# Editing a helical minibinder against a YCII-related domain protein

The starting design is a 65-residue minibinder that lays two helices against a YCII-related domain protein from Alphaproteobacteria.

Target sequence: MRFVCICRPVEGAGMEQFQPHLEAEVRYGWDNYKNGIFREIYFRQDVLGVVVMVEANSLEAARAAVEGFPLAKAGLVTFETIPVGPFTNWEMLFA

Starting binder: SLSEAERFYLFLIVFFVKKAKKSDDPEEKYFFTQFAIEFARAFMYSRGGTEEEVEEFVDIIRRLQ

In silico complex, binder last:
Amino acid sequence: MRFVCICRPVEGAGMEQFQPHLEAEVRYGWDNYKNGIFREIYFRQDVLGVVVMVEANSLEAARAAVEGFPLAKAGLVTFETIPVGPFTNWEMLFA
Amino acid sequence: SLSEAERFYLFLIVFFVKKAKKSDDPEEKYFFTQFAIEFARAFMYSRGGTEEEVEEFVDIIRRLQ
Repeated sequence: MRFVCICRPVEGAGMEQFQPHLEAEVRYGWDNYKNGIFREIYFRQDVLGVVVMVEANSLEAARAAVEGFPLAKAGLVTFETIPVGPFTNWEMLFA
Repeated sequence: SLSEAERFYLFLIVFFVKKAKKSDDPEEKYFFTQFAIEFARAFMYSRGGTEEEVEEFVDIIRRLQ
């Protein structure tokens, strides 16, 4: 199953709070990108944050995956996790 | 002068360039290089860079690897 996971900073969290966690944050992101759980990782251009495309067997598993980020564990960011599927209406174009 | 966000973008560019240079894994180098590029775009657009100026800066970052 595929999930869109949208990260945003907690109110009042900024560079000073993020810096101690950055090495661990990037390591976690890379490890899960390498193992295929994080299918894609995008840096947001509107606010400081990421969008992570997650492959998981359930909503709870997808949430657990992104909430394992050090910044999330420290309460400095939150994730909104949205289940998604293919846009099946494209099949009407080929019928 | 630079905004707080722009200073953070510069810090992140350098951070990811260093991680990419330090890596012996081509896929990991590519991964970290792409993040450096995205922060470079954010920085350049914040500074009012034209698309050509942005791509020139991005090309410099690619060559640092």

All structures and binding changes here are a model's predictions, not experimental observations.

On binder helix 1, Phe8 rests against the target's Met15, Phe18 and Leu48, and Tyr9 against its Phe43. Binder Phe11, Phe15 and Phe16 cover the target helix bearing Leu22, Glu23 and Val26. On helix 2, Phe31, Phe32, Phe35 and Phe39 extend the nonpolar face across target Val26, Trp30, Tyr33, Ile41 and Phe43. Salt bridges join binder Lys19 to target Glu23, binder Glu28 to target Arg27, and binder Asp25 and Glu27 to target Lys34.

Each candidate edits the parent sequence, meaning the best design so far, and is compared with it.

## E38Q + F39N

Relative to the starting design, E38Q + F39N is predicted to strongly favor complex formation. Binder Glu38 only grazes target Phe43 and Gln45, whereas Gln38 lies against Tyr42 and hydrogen bonds to the Phe43 backbone. Binder Asn39 keeps the contact that Phe39 makes with target Phe43.

Elsewhere, binder Tyr9 gains packing and a backbone hydrogen bond at target Leu48, and binder Arg41 reaches target Gln45. Binder Asp25 loses its salt bridge, and Lys19 is no longer near the like charge of target Arg27. Neutral amides may suit this strand and its available backbone, though neither edit can be credited alone. Both enter the parent sequence.

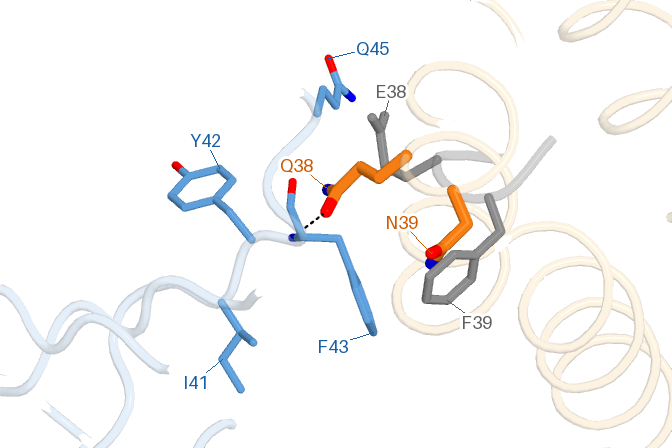
E38Q + F39N near target Ile41, Tyr42, Phe43 and Gln45, with old side chains in gray, new ones in orange and target residues in blue. In every panel, a dashed line is a polar contact in that particular model; the text counts only contacts that most of the models share.

## K19D + Q38K

With K19D + Q38K in place, the binder is predicted to fall far short of the parent sequence. The model finds no reliable placement for it. Asp19 would put a negative charge where Lys19 pairs with target Glu23, and Lys38 removes the amide at target Phe43. Either could be responsible, and neither is kept.

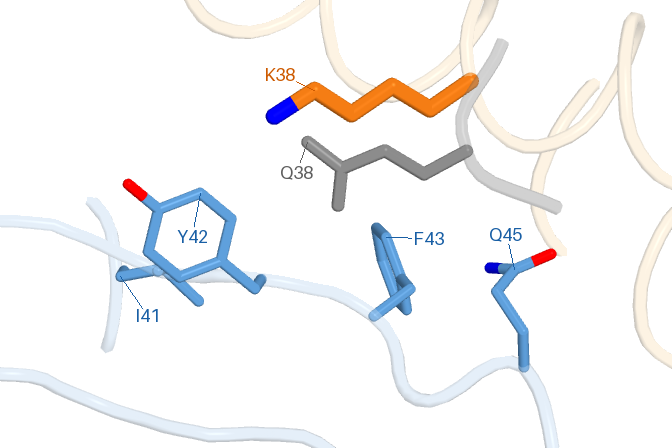
Q38K beside target Ile41, Tyr42, Phe43 and Gln45.

## Y9F + R41Y

Y9F + R41Y leaves the predicted association about the same. Binder Phe9 gives up the hydrogen bond to the target Leu48 backbone but packs against both Val47 and Leu48. Binder Tyr41 lies on target Gln45 as Arg41 does, and binder Leu12 meets target Phe43. Added packing may offset the missing bond. The parent sequence stands.

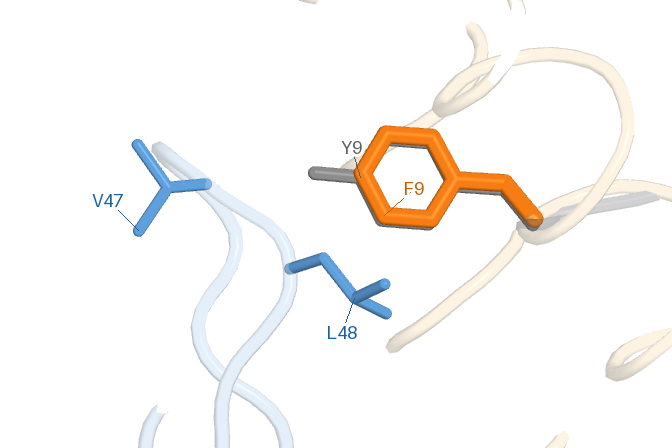
Y9F beside target Val47 and Leu48.

## E27S + F32I

Our model suggests that E27S + F32I hinders recognition of the target. Binder Glu27 both leans on target Trp30 and pairs with Lys34, while the short, neutral Ser27 only brushes Trp30. Binder Ile32 still contacts target Val26. The lost bridge or the smaller hydrophobe may outweigh new packing by binder Leu12, Lys19 and Phe31. Both edits are dropped.

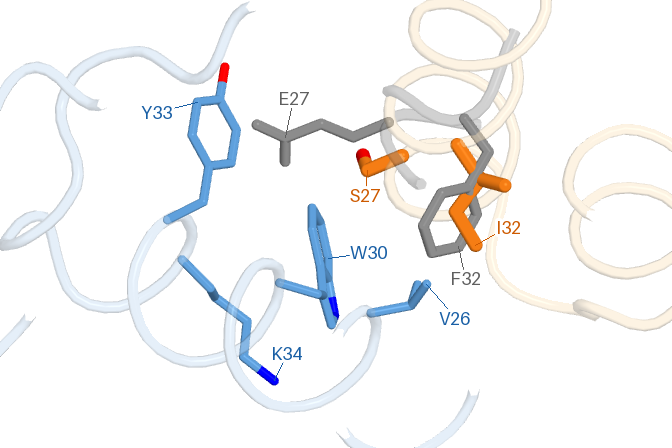
E27S + F32I with target Val26, Trp30, Tyr33 and Lys34.

## F32K

Relative to the parent sequence, F32K seems to strongly disfavor complex formation in the model. Binder Phe32 sits against target Val26, and with lysine there no dependable bound arrangement emerges. A charge on this nonpolar face probably pays to shed water without gaining a partner. Phe32 stays.

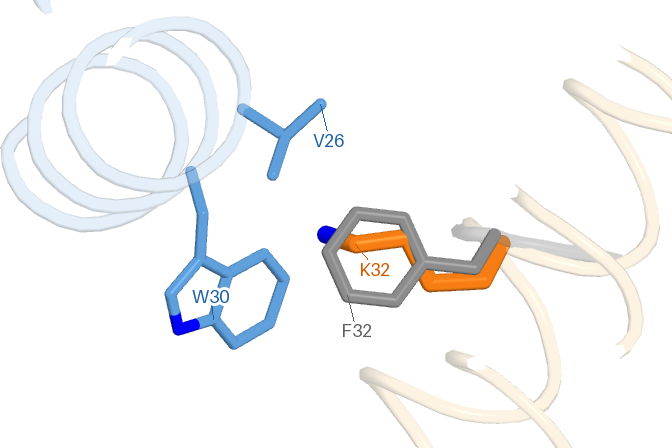
F32K laid onto the parent sequence's pose, near target Val26 and Trp30.

## K19S

With K19S in place, the binder is expected to outbind the parent sequence. Binder Ser19 gives up the salt bridge to target Glu23 and makes no lasting contact of its own. Meanwhile, binder Leu12 packs against target Phe43, and binder Glu28 pairs with target Arg27. Removing the long lysine may let the helices settle better, and its salt bridge appears dispensable. K19S is carried forward.

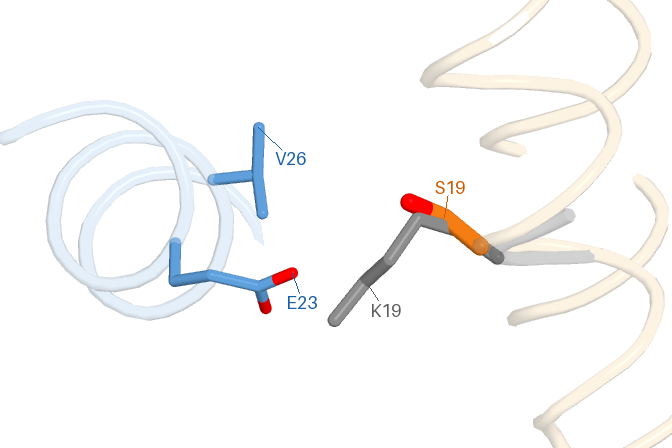
K19S near target Glu23 and Val26.

## N39W + Y45T

N39W + Y45T greatly weakens the predicted association. In the parent sequence, binder Asn39 touches target Phe43 and binder Tyr45 rests on target Gln45, but the candidate cannot be placed with confidence. Tryptophan may crowd the strand, or threonine may be too short to replace the ring. Neither edit is kept.

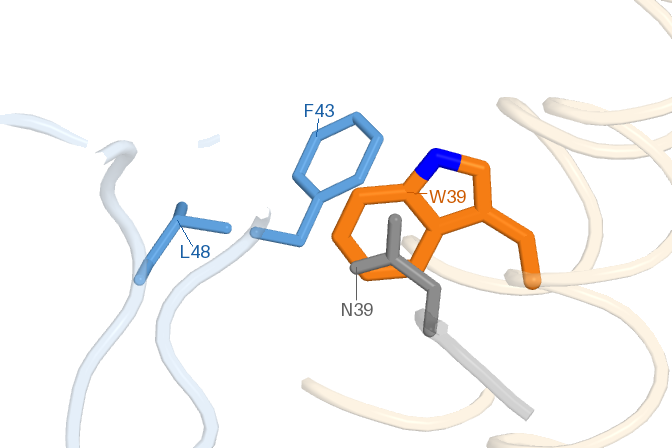
N39W beside target Phe43 and Leu48.

## F8R + Q38A

Our model suggests that F8R + Q38A severely hinders recognition. Binder Arg8 still reaches target Met15 and Leu48 but loses Phe18, and it brings charge into a hydrophobic patch. Binder Ala38 cannot make the side-chain hydrogen bond to the target Phe43 backbone. Binder Tyr9 also leaves target Leu48, and the Glu27 bridge to target Lys34 breaks. The damage cannot be assigned to one edit, and both are discarded.

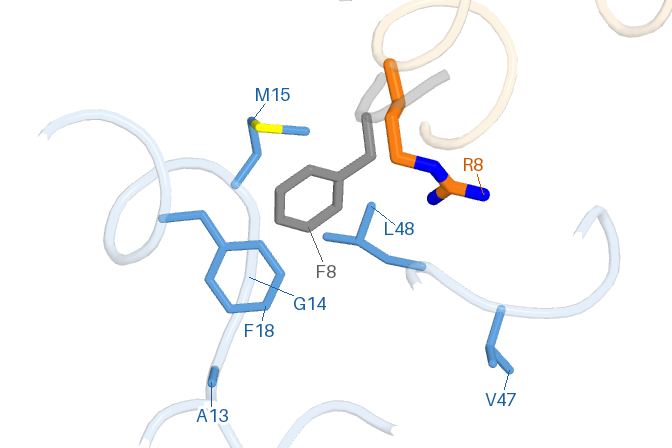
F8R among target Ala13, Gly14, Met15, Phe18, Val47 and Leu48.

## F11N + D25F

Relative to the parent sequence, F11N + D25F is predicted to disfavor complex formation. Binder Phe11 spans target Met15, Gln19 and Leu22, whereas Asn11 retains only Met15. In the binder loop, Asp25 skims target Trp30 and Phe25 finds no steady partner. Binder Leu12 shifts from target Phe43 to Met15 and Leu22, and the binder's Glu27 bridge and Arg41 contact disappear. Reduced coverage of the target helix is a plausible cause. The parent sequence is unchanged.

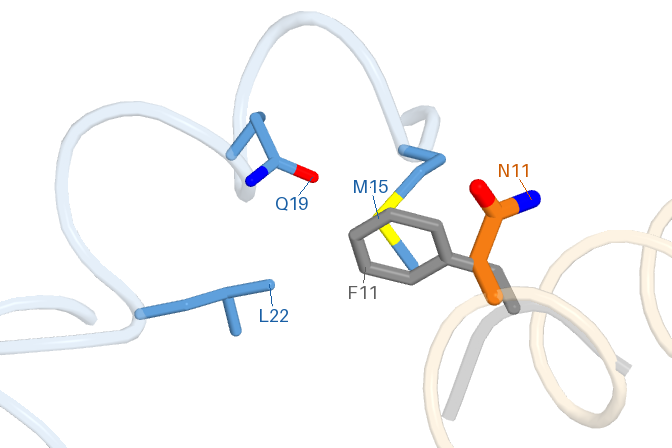
F11N beside target Met15, Gln19 and Leu22.

## A5D + E28Q

With A5D + E28Q in place, the modelled binder appears to outbind the parent sequence. Binder Asp5 reaches target Leu48, where Ala5 has no stable contact. Binder Gln28 stays against target Trp30 but gives up the glutamate's hydrogen bond to it and the salt bridge to Arg27. Binder Leu12 leaves target Phe43. With more interactions lost than made, the contacts do not readily explain the gain. Both edits join the parent sequence.

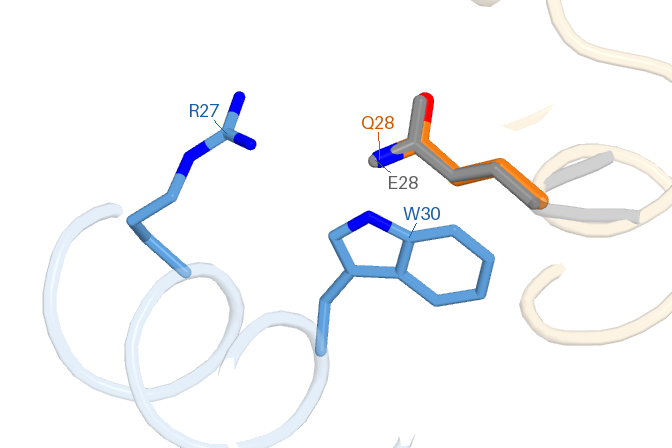
E28Q beside target Arg27 and Trp30.

## F8H + R41Y

F8H + R41Y weakens the predicted association. Binder His8 touches the same target residues as Phe8 (Met15, Phe18 and Leu48), and binder Tyr41 stays on target Gln45. Binder Asp5 loses target Leu48, while Leu12 regains target Phe43. Since R41Y was tolerated alongside Y9F, the more polar ring at position 8 is the likelier cause, though it is not tested alone. Neither edit is retained.

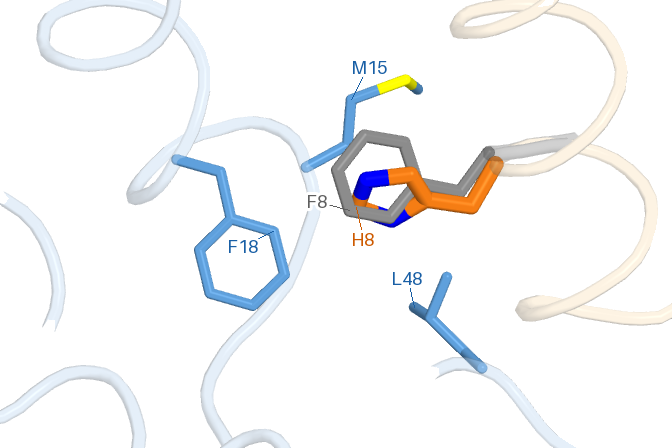
F8H beside target Met15, Phe18 and Leu48.

## F16V + A42M

Our model suggests that F16V + A42M badly hinders recognition, and it yields no trustworthy complex. In the parent sequence, binder Phe16 spans target Val26 and Phe43, and binder Ala42 lies against target Gln45. Valine could leave a cavity, while methionine could overfill a close contact. Both edits are dropped.

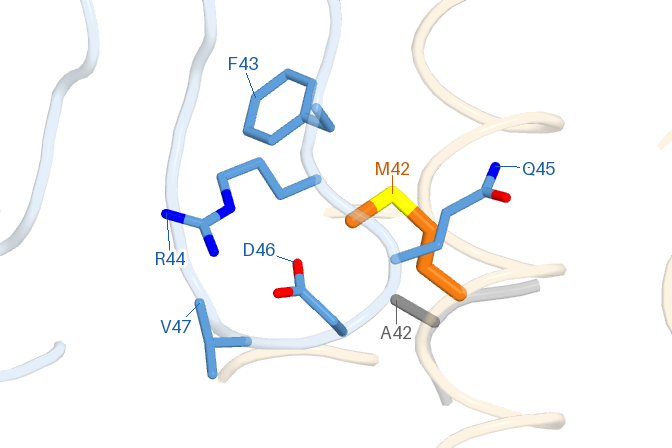
A42M laid onto the parent sequence's pose, near target Phe43, Arg44, Gln45, Asp46 and Val47.

## N39W

Relative to the parent sequence, N39W alone is computed to strongly disfavor complex formation. Binder Asn39 fits against target Phe43, but with Trp39 there is again no convincing bound pose. This edit is therefore sufficient without Y45T. The starting design accommodates phenylalanine here, so the larger indole may exceed the available room. Asn39 stays.

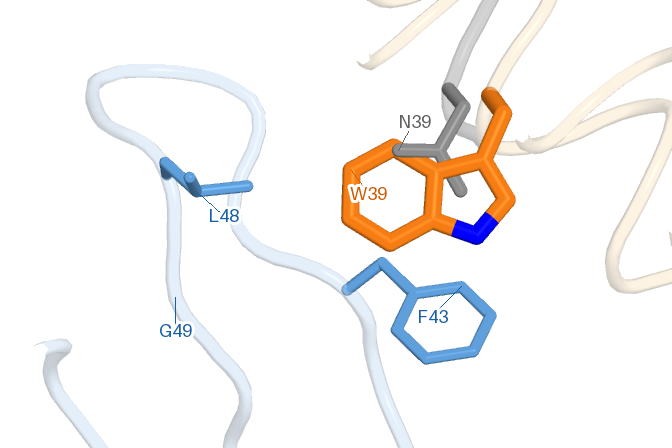
N39W near target Phe43, Leu48 and Gly49.

## Q28E

With Q28E in place, the binder is predicted to roughly match the parent sequence. Binder Glu28 keeps the packing against target Trp30 and restores the hydrogen bond, with no clear benefit. Acid and amide seem interchangeable here, which suggests that A5D supplied the earlier gain. Gln28 remains.

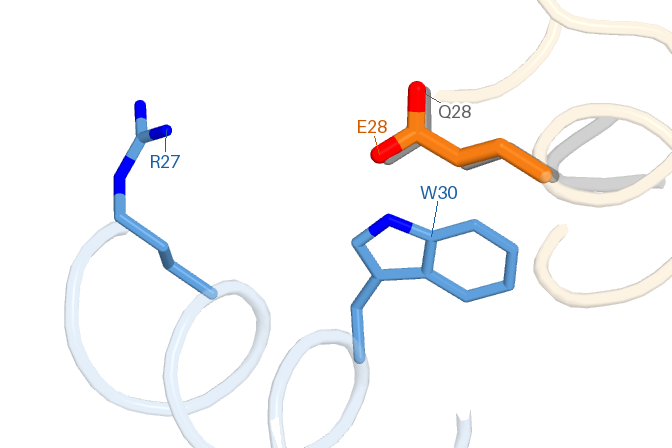
Q28E next to target Arg27 and Trp30.

## Q28E + F35A

Q28E + F35A sharply weakens the predicted association. Binder Phe35 covers target Ile41 and Phe43, while Ala35 retains only Phe43. Binder Gln38 trades its bond to the target Phe43 backbone for one to Gln45. Binder Glu28 bonds to target Trp30 and Arg27 without making up the loss. Because Q28E alone is neutral, the result points to F35A, probably through a gap left over the strand. The candidate is set aside.

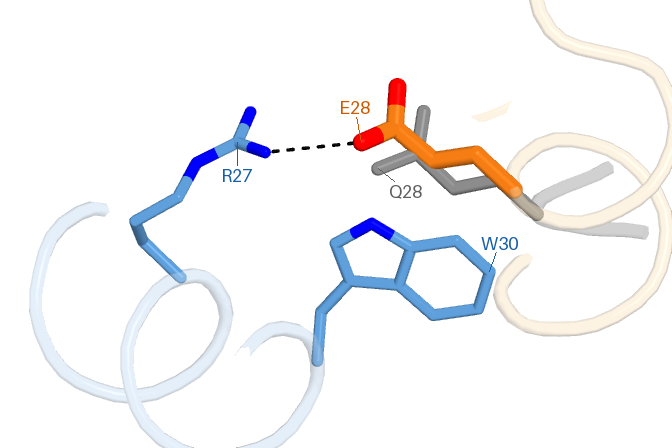
Q28E with target Arg27 and Trp30.

## E27A + F31Y

Our model suggests that E27A + F31Y hinders recognition. Binder Ala27 loses the bridge to target Lys34 and hardly reaches Trp30, much like Ser27. Binder Tyr31 holds target Trp30 and Tyr33 but loses Ile41, perhaps because its hydroxyl suits that nonpolar spot poorly. Either edit may contribute, and neither is kept.

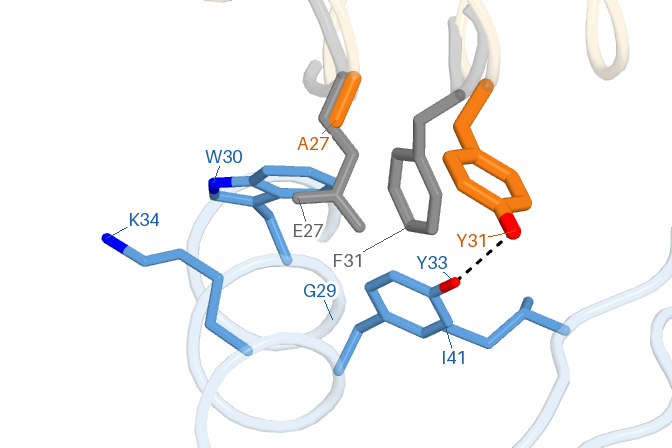
F31Y + E27A among target Gly29, Trp30, Tyr33, Lys34 and Ile41.

## F35L + N39D

Relative to the parent sequence, F35L + N39D is predicted to strongly disfavor complex formation. Binder Leu35 loses target Phe43 and only grazes Ile41. Binder Asp39 still touches target Phe43 but places a charge against its ring. The binder's Glu27 bridge also breaks, while Leu12 gains target Leu22. Poorer filling at position 35 would agree with F35A, though the new charge may share the blame. Both edits are dropped.

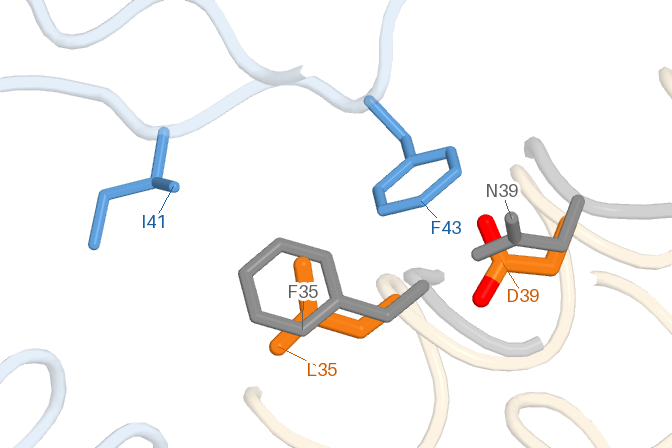
F35L + N39D beside target Ile41 and Phe43.

## The final design

The best design overall carries A5D + K19S + E28Q + E38Q + F39N. It is predicted to bind far better than the starting design, and its interface is modelled with confidence.

Final binder: SLSEDERFYLFLIVFFVKSAKKSDDPEQKYFFTQFAIQNARAFMYSRGGTEEEVEEFVDIIRRLQ

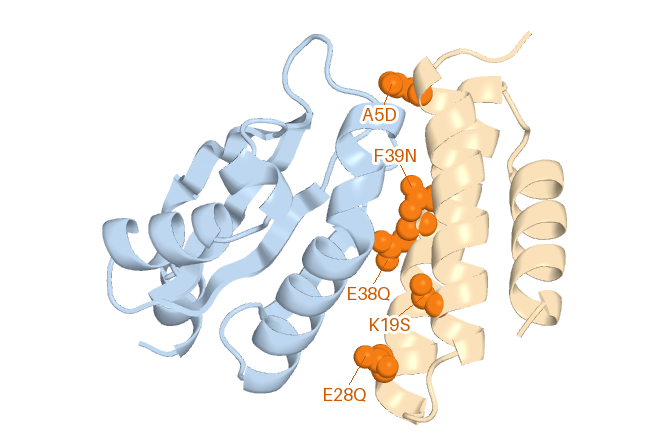
The whole final complex, with the target in pale blue, the binder in pale orange and side chains that differ from the start as orange spheres.

## What this target wants from a binder

The predictions favor a broad aromatic face. Binder Phe8 covers target Met15, Phe18 and Leu48, while Phe11, Phe15, Phe16 and Phe32 line the target helix from Met15 to Val26. Binder Phe31 and Phe35 cover target Trp30, Tyr33, Ile41 and Phe43. Single edits implicate positions 32 and 35 most clearly. The evidence for the others comes from paired edits or, for Phe15, from contacts alone.

Around that face, the predictions favor neutral amides at binder positions 38 and 39 beside target Phe43, and a glutamate at 27 that reaches target Trp30 and Lys34. They also favor a small, neutral serine at 19 and probably aspartate at 5, near target Leu48. There is latitude for Glu or Gln at 28 and, tested together, Phe at 9 and Tyr at 41.

The changes to avoid, on these predictions, are charged, polar or smaller replacements in the aromatic face, tryptophan at 39, and probably short side chains at 27. An extra hydrogen bond or salt bridge at the rim is not expected to make up for lost nonpolar packing.